How can a small helical protein cover a surface where exposed aromatic rings lie beside charged side chains and a polar loop? It must shield the rings from water while giving the polar groups it buries new partners. That is the problem posed to an 89-residue minibinder by this target, a bacterial UBP-type domain-containing protein.

The target sequence is: MATECKHIEQAGNPEPRTNGCEECLKMGAQWVHLRRCLECGHVGCCDSSPNKHATKHFHQTKHPVVQSFEPGETWVWCFEDRIFMEDRPEQGDSARI

The binder starts as: SLKAYIEIAAEEAKEVLDAYKKNNGKEDSSVNADKVAESLKEAKSAEEFIDLLEDAIEELLSDDEDNDGFLSDFAPPIWIVMKAARENS

This is the structural model for those sequences.
């Protein structure tokens, strides 16, 4: 059954562009947790991090869906619909907050 | 039991709040991560847990701060309580 979020349904699975927050690596900054953009493969830092590059990437590009880029985590988040799923629609559960 | 999972999830939520406060200049906020965790541990349902957490997030952030990504940082503890509620419903 399809989710209530078409952005997650239509998301890709691009290779991550970097093995760390792309912007933080260039500027020598630290991050707490990482997110992979499911449109273009951008890897950015989470909002608990000082720079919040994943959220900045959403605002700059409007790419709506990220997946956790932490070991053992498969959940995805849609910035547009404010919904996350443990996995993609056909493989996991979803939660709307 | 649902209560046991709520207690685990509350401690994970505290860790997210602590990291955010440290890295975003909110150490002096009236929102105290330990007190939020104690409140979360008293939730009687996954829905109540999530509502309490959202209230804390809204109080921690000013009206002009973007909260789109911060809520997602709580996905692990939210997922714990939601899965536990499904298994016990």
């Amino acid at each position: 059954m399809a989710t209530e979020c078409k952005h997650i349904e239509q998301a890709g699975n691009p290779e991550p562009r970097t093995n760390g927050c792309e912007e933080c690596l260039k500027m020598g900054a630290q991050w707490v947790h990482l997110r992979r953009c499911l449109e273009c493969g951008h890897v950015g830092c989470c909002d608990s991090s000082p720079n919040k590059h994943a959220t900045k990437h959403f605002h700059q590009t409007k790419h709506p869906v990220v997946q956790s880029f932490e070991p053992g985590e498969t959940w995805v988040w849609c910035f547009e619909d404010r919904i996350f799923m443990e996995d993609r629609p056909e493989q996991g559960d979803s939660a709307r907050i | 039991s649902l209560k046991a999972y709520i207690e685990i999830a509350a401690e994970e939520a505290k860790e997210v709040l602590d990291a955010y406060k440290k890295n975003n200049g909110k150490e002096d906020s009236s929102v105290n991560a330990d007190k939020v965790a104690e409140s979360l541990k008293e939730a009687k349902s996954a829905e109540e847990f999530i509502d309490l957490l959202e209230d804390a997030i809204e109080e921690l952030l000013s009206d002009d701060e973007d909260n789109d990504g911060f809520l997602s940082d709580f996905a692990p503890p939210i997922w714990i309580v939601m899965k536990a509620a499904r298994e016990n419903s």

Every structure and outcome here is computed, and none is measured in an assay.

## Two isoleucines

Binder Tyr20, in helix 1, rests against target Asp47, Ser48 and Lys52, while Glu54, in helix 3, touches target Ile97. What does p.Tyr20Ile/p.Glu54Ile do?

Computed binding goes down. Ile20 reaches only target Ser48, and Ile54 has no lasting partner. Reduced coverage of the polar loop may be responsible, but the mutations are not tested separately.

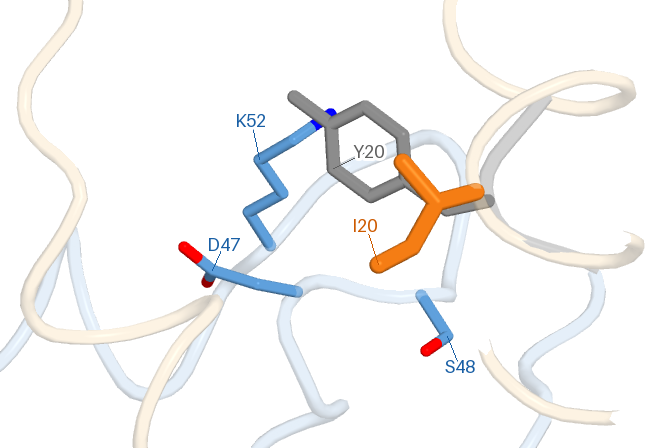
The p.Tyr20Ile site, with the old side chain gray, the new one orange, and target Asp47, Ser48 and Lys52 blue. These views use one predicted model apiece and draw its polar contacts as dashes; some don't hold up in repeat predictions, and the text doesn't count them.

## Charges along helix 4

Binder Ala75 lies against target Trp75 and Phe84, while Arg86 pairs with target Asp93 and bonds to the Ser94 backbone. How does p.Ala75Lys/p.Arg86Glu fare?

It is a far poorer predicted binder. Lys75 meets the same rings, but the binder's new Glu86 holds nothing. Burying a charge and breaking a salt bridge could both be costly.

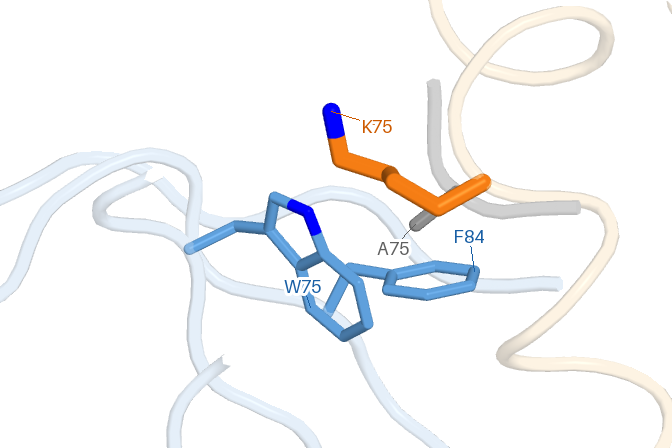
Mutation p.Ala75Lys beside target Trp75 and Phe84.

## Glutamine at 73

Binder Asp73, in helix 4, forms a salt bridge with target Arg35, touches Cys46, and hydrogen-bonds to Ser48 and the Asp47 and Ser48 backbone. What follows from p.Asp73Gln?

Computed binding falls, so the starting design stays. Gln73 still bonds to target Arg35 and Ser48, but loses the charge pairing and the Ser48 backbone bond. A short carboxylate probably fits these donors better.

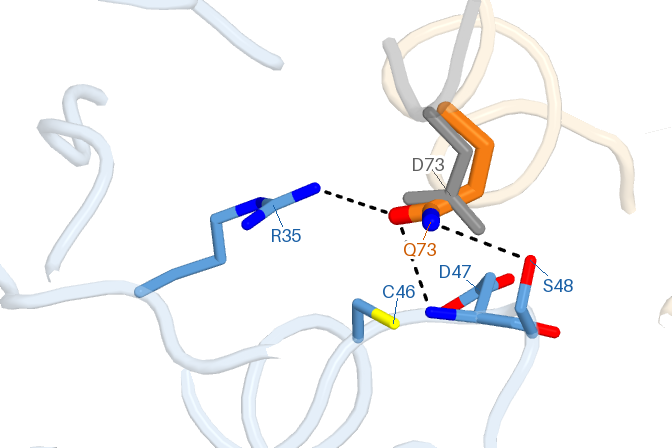
Mutation p.Asp73Gln among target Arg35, Cys46, Asp47 and Ser48.

## Histidine and alanine

Binder Asn24, in helix 1, bonds to target Lys52 and the Asp47 backbone, and Ser72, in helix 4, touches target Trp75 and Trp77. What would you expect of p.Asn24His/p.Ser72Ala?

Computed binding goes up, making this the best design so far. His24 bonds to the target backbone at Asp47 and Ser49 and lies against Pro50 and Lys52, while Ala72 keeps both tryptophans. Broader loop coverage or one less hydroxyl against the rings could explain the gain.

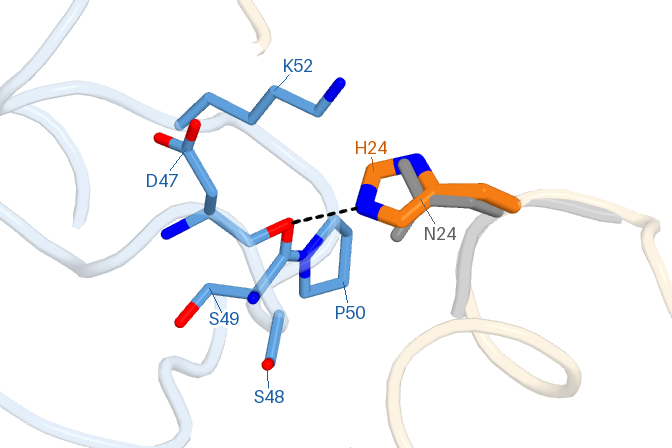
Mutation p.Asn24His beside target Asp47, Ser49, Pro50 and Lys52.

## Positions 19 and 67

Binder Ala19, in helix 1, only grazes target Ser48, as loop residue Asn67 does target Asp47 and Lys52. Does p.Ala19Ile/p.Asn67Ser matter?

It gives a better predicted binder, and both mutations are carried forward. Ile19 reaches target Val32, while Ser67 remains marginal. The new hydrophobic contact is a plausible cause, although binder Asp66 also gains packing against the target.

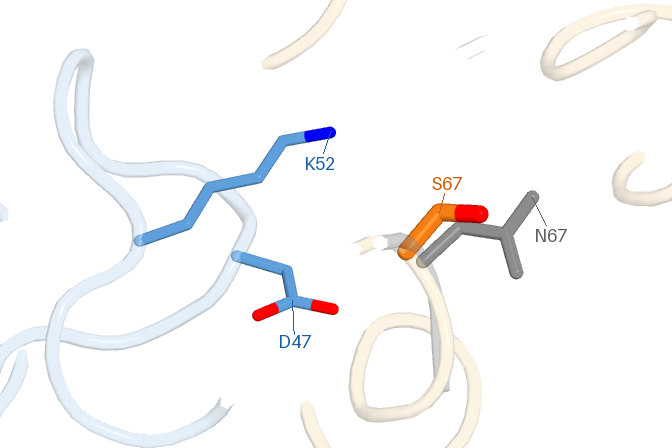
Mutation p.Asn67Ser near target Asp47 and Lys52.

## Phenylalanine and methionine

Binder Glu54 now just brushes target Arg82, and Ile78, in helix 4, leans on target Phe84. Where does p.Glu54Phe/p.Ile78Met lead?

Computed binding drops below that of the best design so far. Phe54 finds no steady partner, Met78 keeps target Phe84, and binder Asp66 loses its packing. The added ring seems to buy nothing, though either mutation could be responsible.

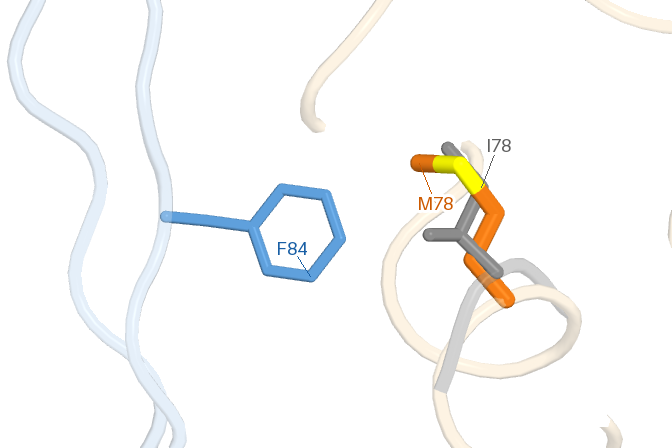
Mutation p.Ile78Met against target Phe84.

## Isoleucine in the loop

Binder Asp68 touches target Thr55 and hydrogen-bonds to His59. What happens when p.Asp68Ile makes it hydrophobic?

Computed binding is about the same, and the mutation is not kept. Ile68 lies against target Trp77, Phe79 and Arg82 instead, perhaps trading polar contacts for packing of similar worth.

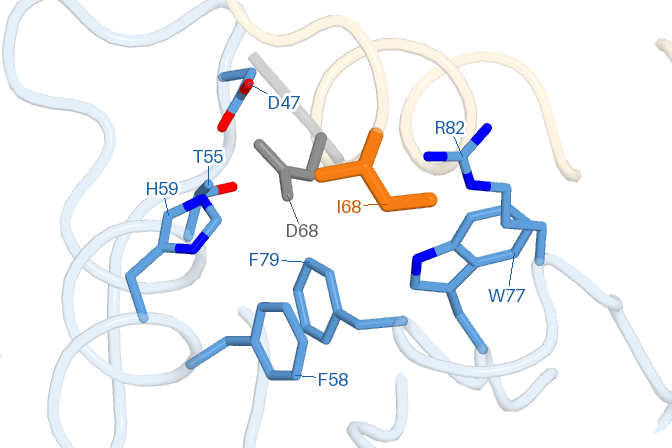
Mutation p.Asp68Ile with target Thr55, His59, Trp77, Phe79 and Arg82.

## Lysine and tyrosine

In the binder's loop, Gly69 bonds through its backbone to target Asp47, while binder Arg86 currently has no stable contact. What comes of p.Gly69Lys/p.Arg86Tyr?

Computed binding goes down sharply. Neither new residue engages the target steadily, and binder Glu65 and Asp66 lose contacts. Glycine may permit a loop shape that lysine resists, though a contribution from Tyr86 cannot be excluded.

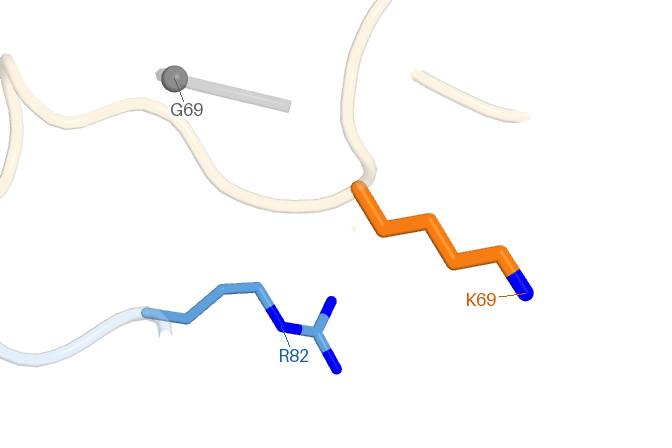
Mutation p.Gly69Lys near target Arg82, with the old binder laid onto the new pose.

## Lysine at 66

Binder Asp66, also in the loop, touches target Lys52 and Lys56 and bonds to His59. How does the charge reversal p.Asp66Lys play out?

Predicted binding hardly moves, and Asp66 stays. Lys66 merely skims target Arg82, but binder Glu65 and Asp68 form salt bridges with target Lys52, which may compensate.

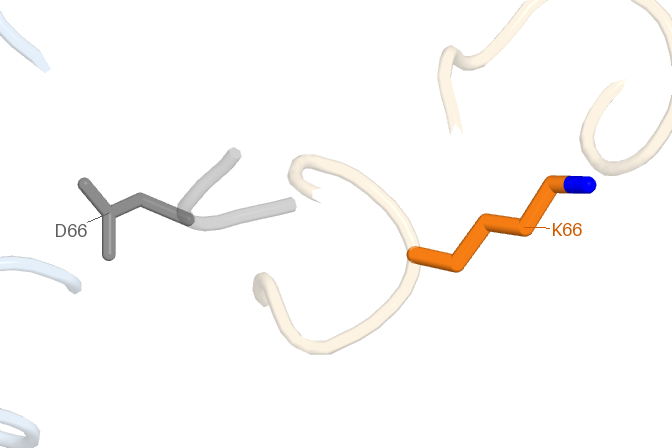
Mutation p.Asp66Lys, with the old binder laid onto the new pose and no target residue close enough to draw.

## Glutamate and serine

With binder Asp66 bonded to target His59 and Ala72 against target Trp75 and Trp77, what does p.Asp66Glu/p.Ala72Ser bring?

Computed binding stays level, and neither mutation is retained. Glu66 keeps the bond, and Ser72 touches target Trp77 and Phe84. Alanine may therefore be dispensable at 72, although new salt bridges to target Arg82 could mask a cost.

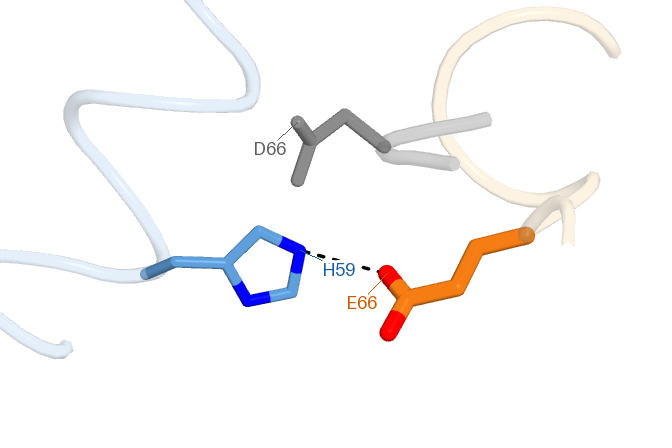
Mutation p.Asp66Glu near target His59, with the old binder laid onto the new pose.

## Isoleucine at 79

Binder Trp79, in helix 4, covers target Phe84, Met85 and Glu86. What is the effect of shrinking it with p.Trp79Ile?

Computed binding rises, and this becomes the best design so far. Ile79 touches target Trp75, Phe84 and Glu86, binder Pro76 regains target Trp75, and binder Arg86 replaces Lys83 in pairing with target Glu86. The smaller side chain probably lets the helix settle against the rings.

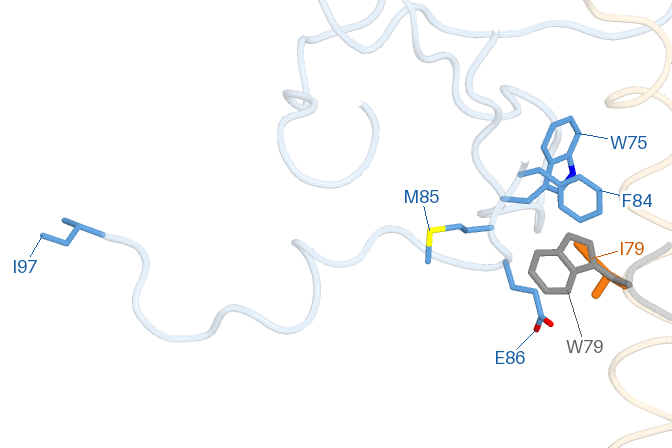
Mutation p.Trp79Ile beside target Trp75, Phe84, Met85 and Glu86.

## Aspartate at 24

Binder His24 bonds to the target backbone at Asp47 and Ser49 and rests on Pro50 and Lys52. With that lysine nearby, how does p.His24Asp do?

The result is a much poorer predicted binder. Asp24 forms a salt bridge with target Lys52, but the backbone bonds and packing vanish, and binder Tyr20 loses that lysine. A charge pair apparently cannot replace the histidine's fit.

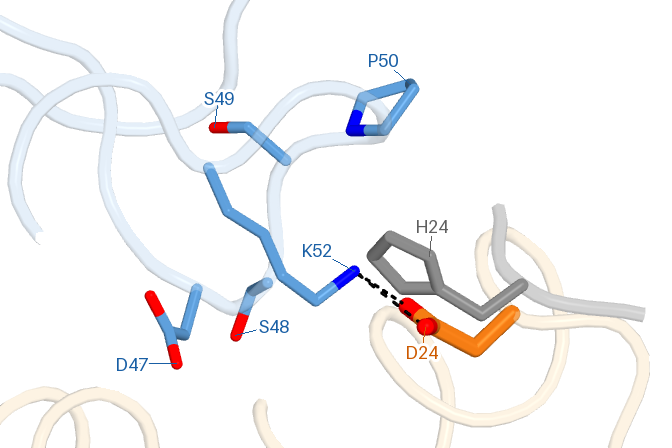
Mutation p.His24Asp beside target Asp47, Ser49, Pro50 and Lys52.

## Arginine and asparagine

The backbone of binder loop residue Glu65 bonds to target Lys52, and Asp73 joins target Arg35 to the polar loop. What about p.Glu65Arg/p.Asp73Asn?

Computed binding goes down. Arg65 has no steady contact, and Asn73 bonds to target Arg35 and Ser48 without the salt bridge or backbone bonds. As with glutamine, the missing charge is a likely cause, though Arg65 may contribute.

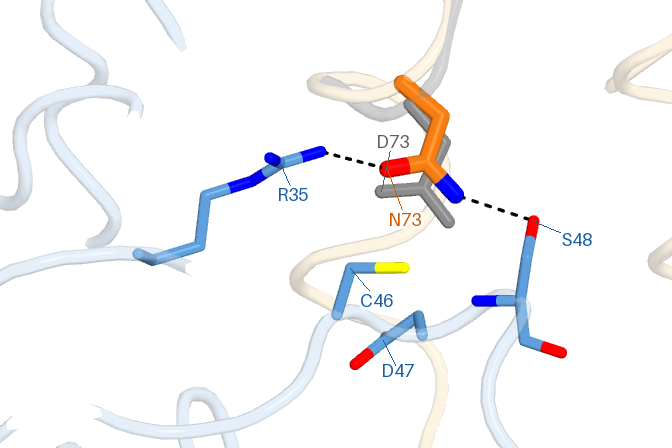
Mutation p.Asp73Asn among target Arg35, Cys46, Asp47 and Ser48.

## Glutamate at 16

Binder Val16, in helix 1, scarcely reaches target Ser48. What does p.Val16Glu change?

Predicted binding is essentially unchanged, so valine remains. Glu16 hydrogen-bonds to target Ser48, perhaps gaining no more than it gives up in bonds to water.

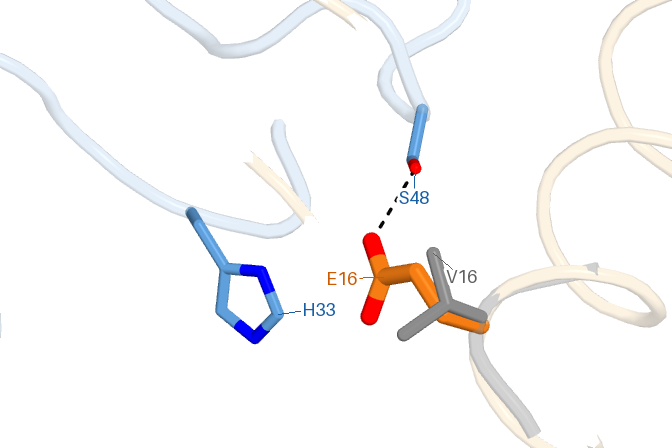
Mutation p.Val16Glu near target His33 and Ser48.

## Histidine and valine

Binder Asp68 contacts target Thr55 and His59, and Ile79 spans target Trp75, Phe84 and Glu86. How does p.Asp68His/p.Ile79Val compare?

It is a poorer predicted binder. His68 touches target Arg82 and bonds through its backbone to Trp77, while Val79 keeps only target Glu86. Valine may be too short to reach the rings.

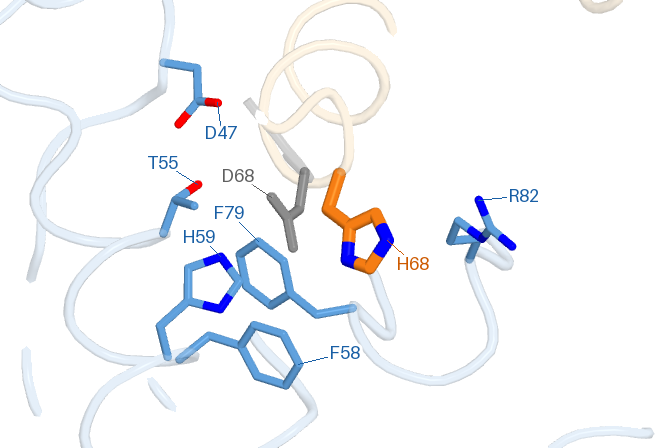
Mutation p.Asp68His with target Thr55, His59, Phe79 and Arg82.

## Glutamine and valine

Starting again with binder Asp68 on target Thr55 and His59, and Ile79 on the target's rings, what does p.Asp68Gln/p.Ile79Val give?

Computed binding declines. Gln68 bonds to target Trp77 and Phe79, and Val79 again loses both rings. Since position 68 tolerated isoleucine, the shared valine is the likelier cause, although it is never tested alone.

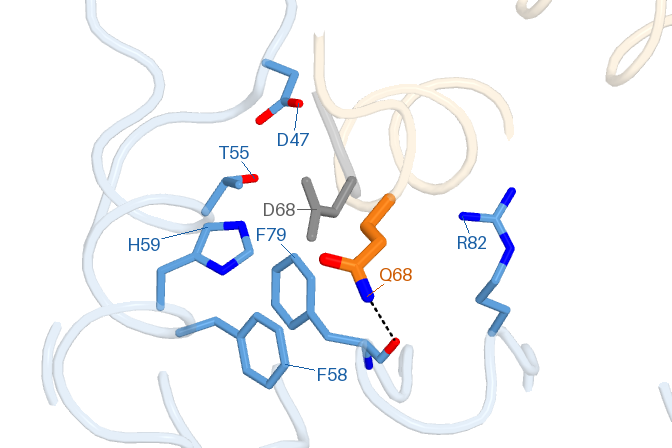
Mutation p.Asp68Gln with target Thr55, His59, Phe79 and Arg82.

## Positions 23 and 65

Binder Asn23, in helix 1, touches target Pro50 and bonds to the Ser48 backbone, while the backbone of Glu65 holds target Lys52. What results from p.Asn23Ser/p.Glu65Ile?

Computed binding goes down. Both new residues keep those interactions, so the contacts do not explain the loss.

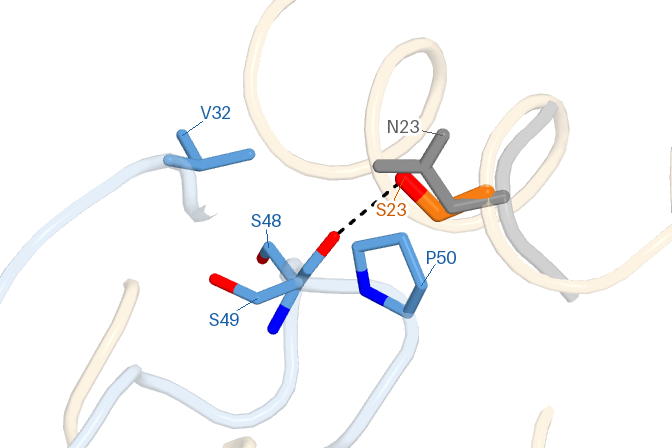
Mutation p.Asn23Ser near target Val32, Ser48, Ser49 and Pro50.

## What the target wants

The best design overall carries p.Ala19Ile/p.Asn24His/p.Asn67Ser/p.Ser72Ala/p.Trp79Ile. It is a far better predicted binder than the start, with a confidently modelled interface.

Its sequence is: SLKAYIEIAAEEAKEVLDIYKKNHGKEDSSVNADKVAESLKEAKSAEEFIDLLEDAIEELLSDDEDSDGFLADFAPPIIIVMKAARENS

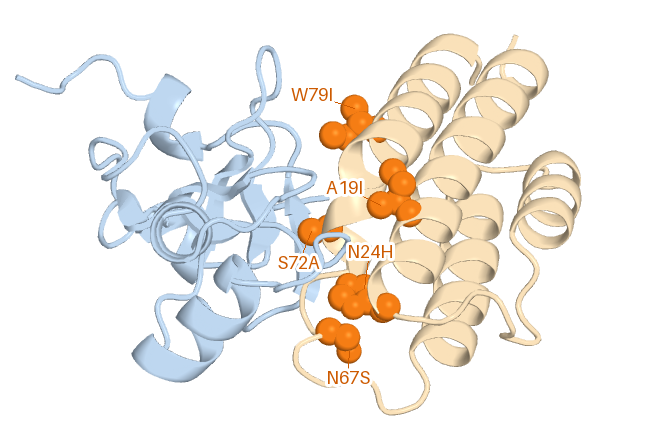
The final complex, with the target pale blue, the binder pale orange and side chains that differ from the start as orange spheres.

At the target's polar loop, the predictions favor side chains that bond to its backbone. Binder position 73 calls for a short acid that also pairs with target Arg35, and position 24 for a histidine that both bonds and packs. Paired mutations give less direct support to the binder's Ile19, Tyr20, Asn23 and Gly69.

Over target Trp75, Trp77 and Phe84, they favor compact, mostly nonpolar binder residues: alanine or serine at 72, alanine at 75, and isoleucine at 78 and 79. Binder positions 16, 66 and 68 are more forgiving.

The predictions argue against an amide at binder position 73, aspartate at 24 and tryptophan at 79, and less certainly against lysine at 69 or 75 and valine at 79. A new salt bridge or hydrogen bond has to be weighed against the contacts it displaces.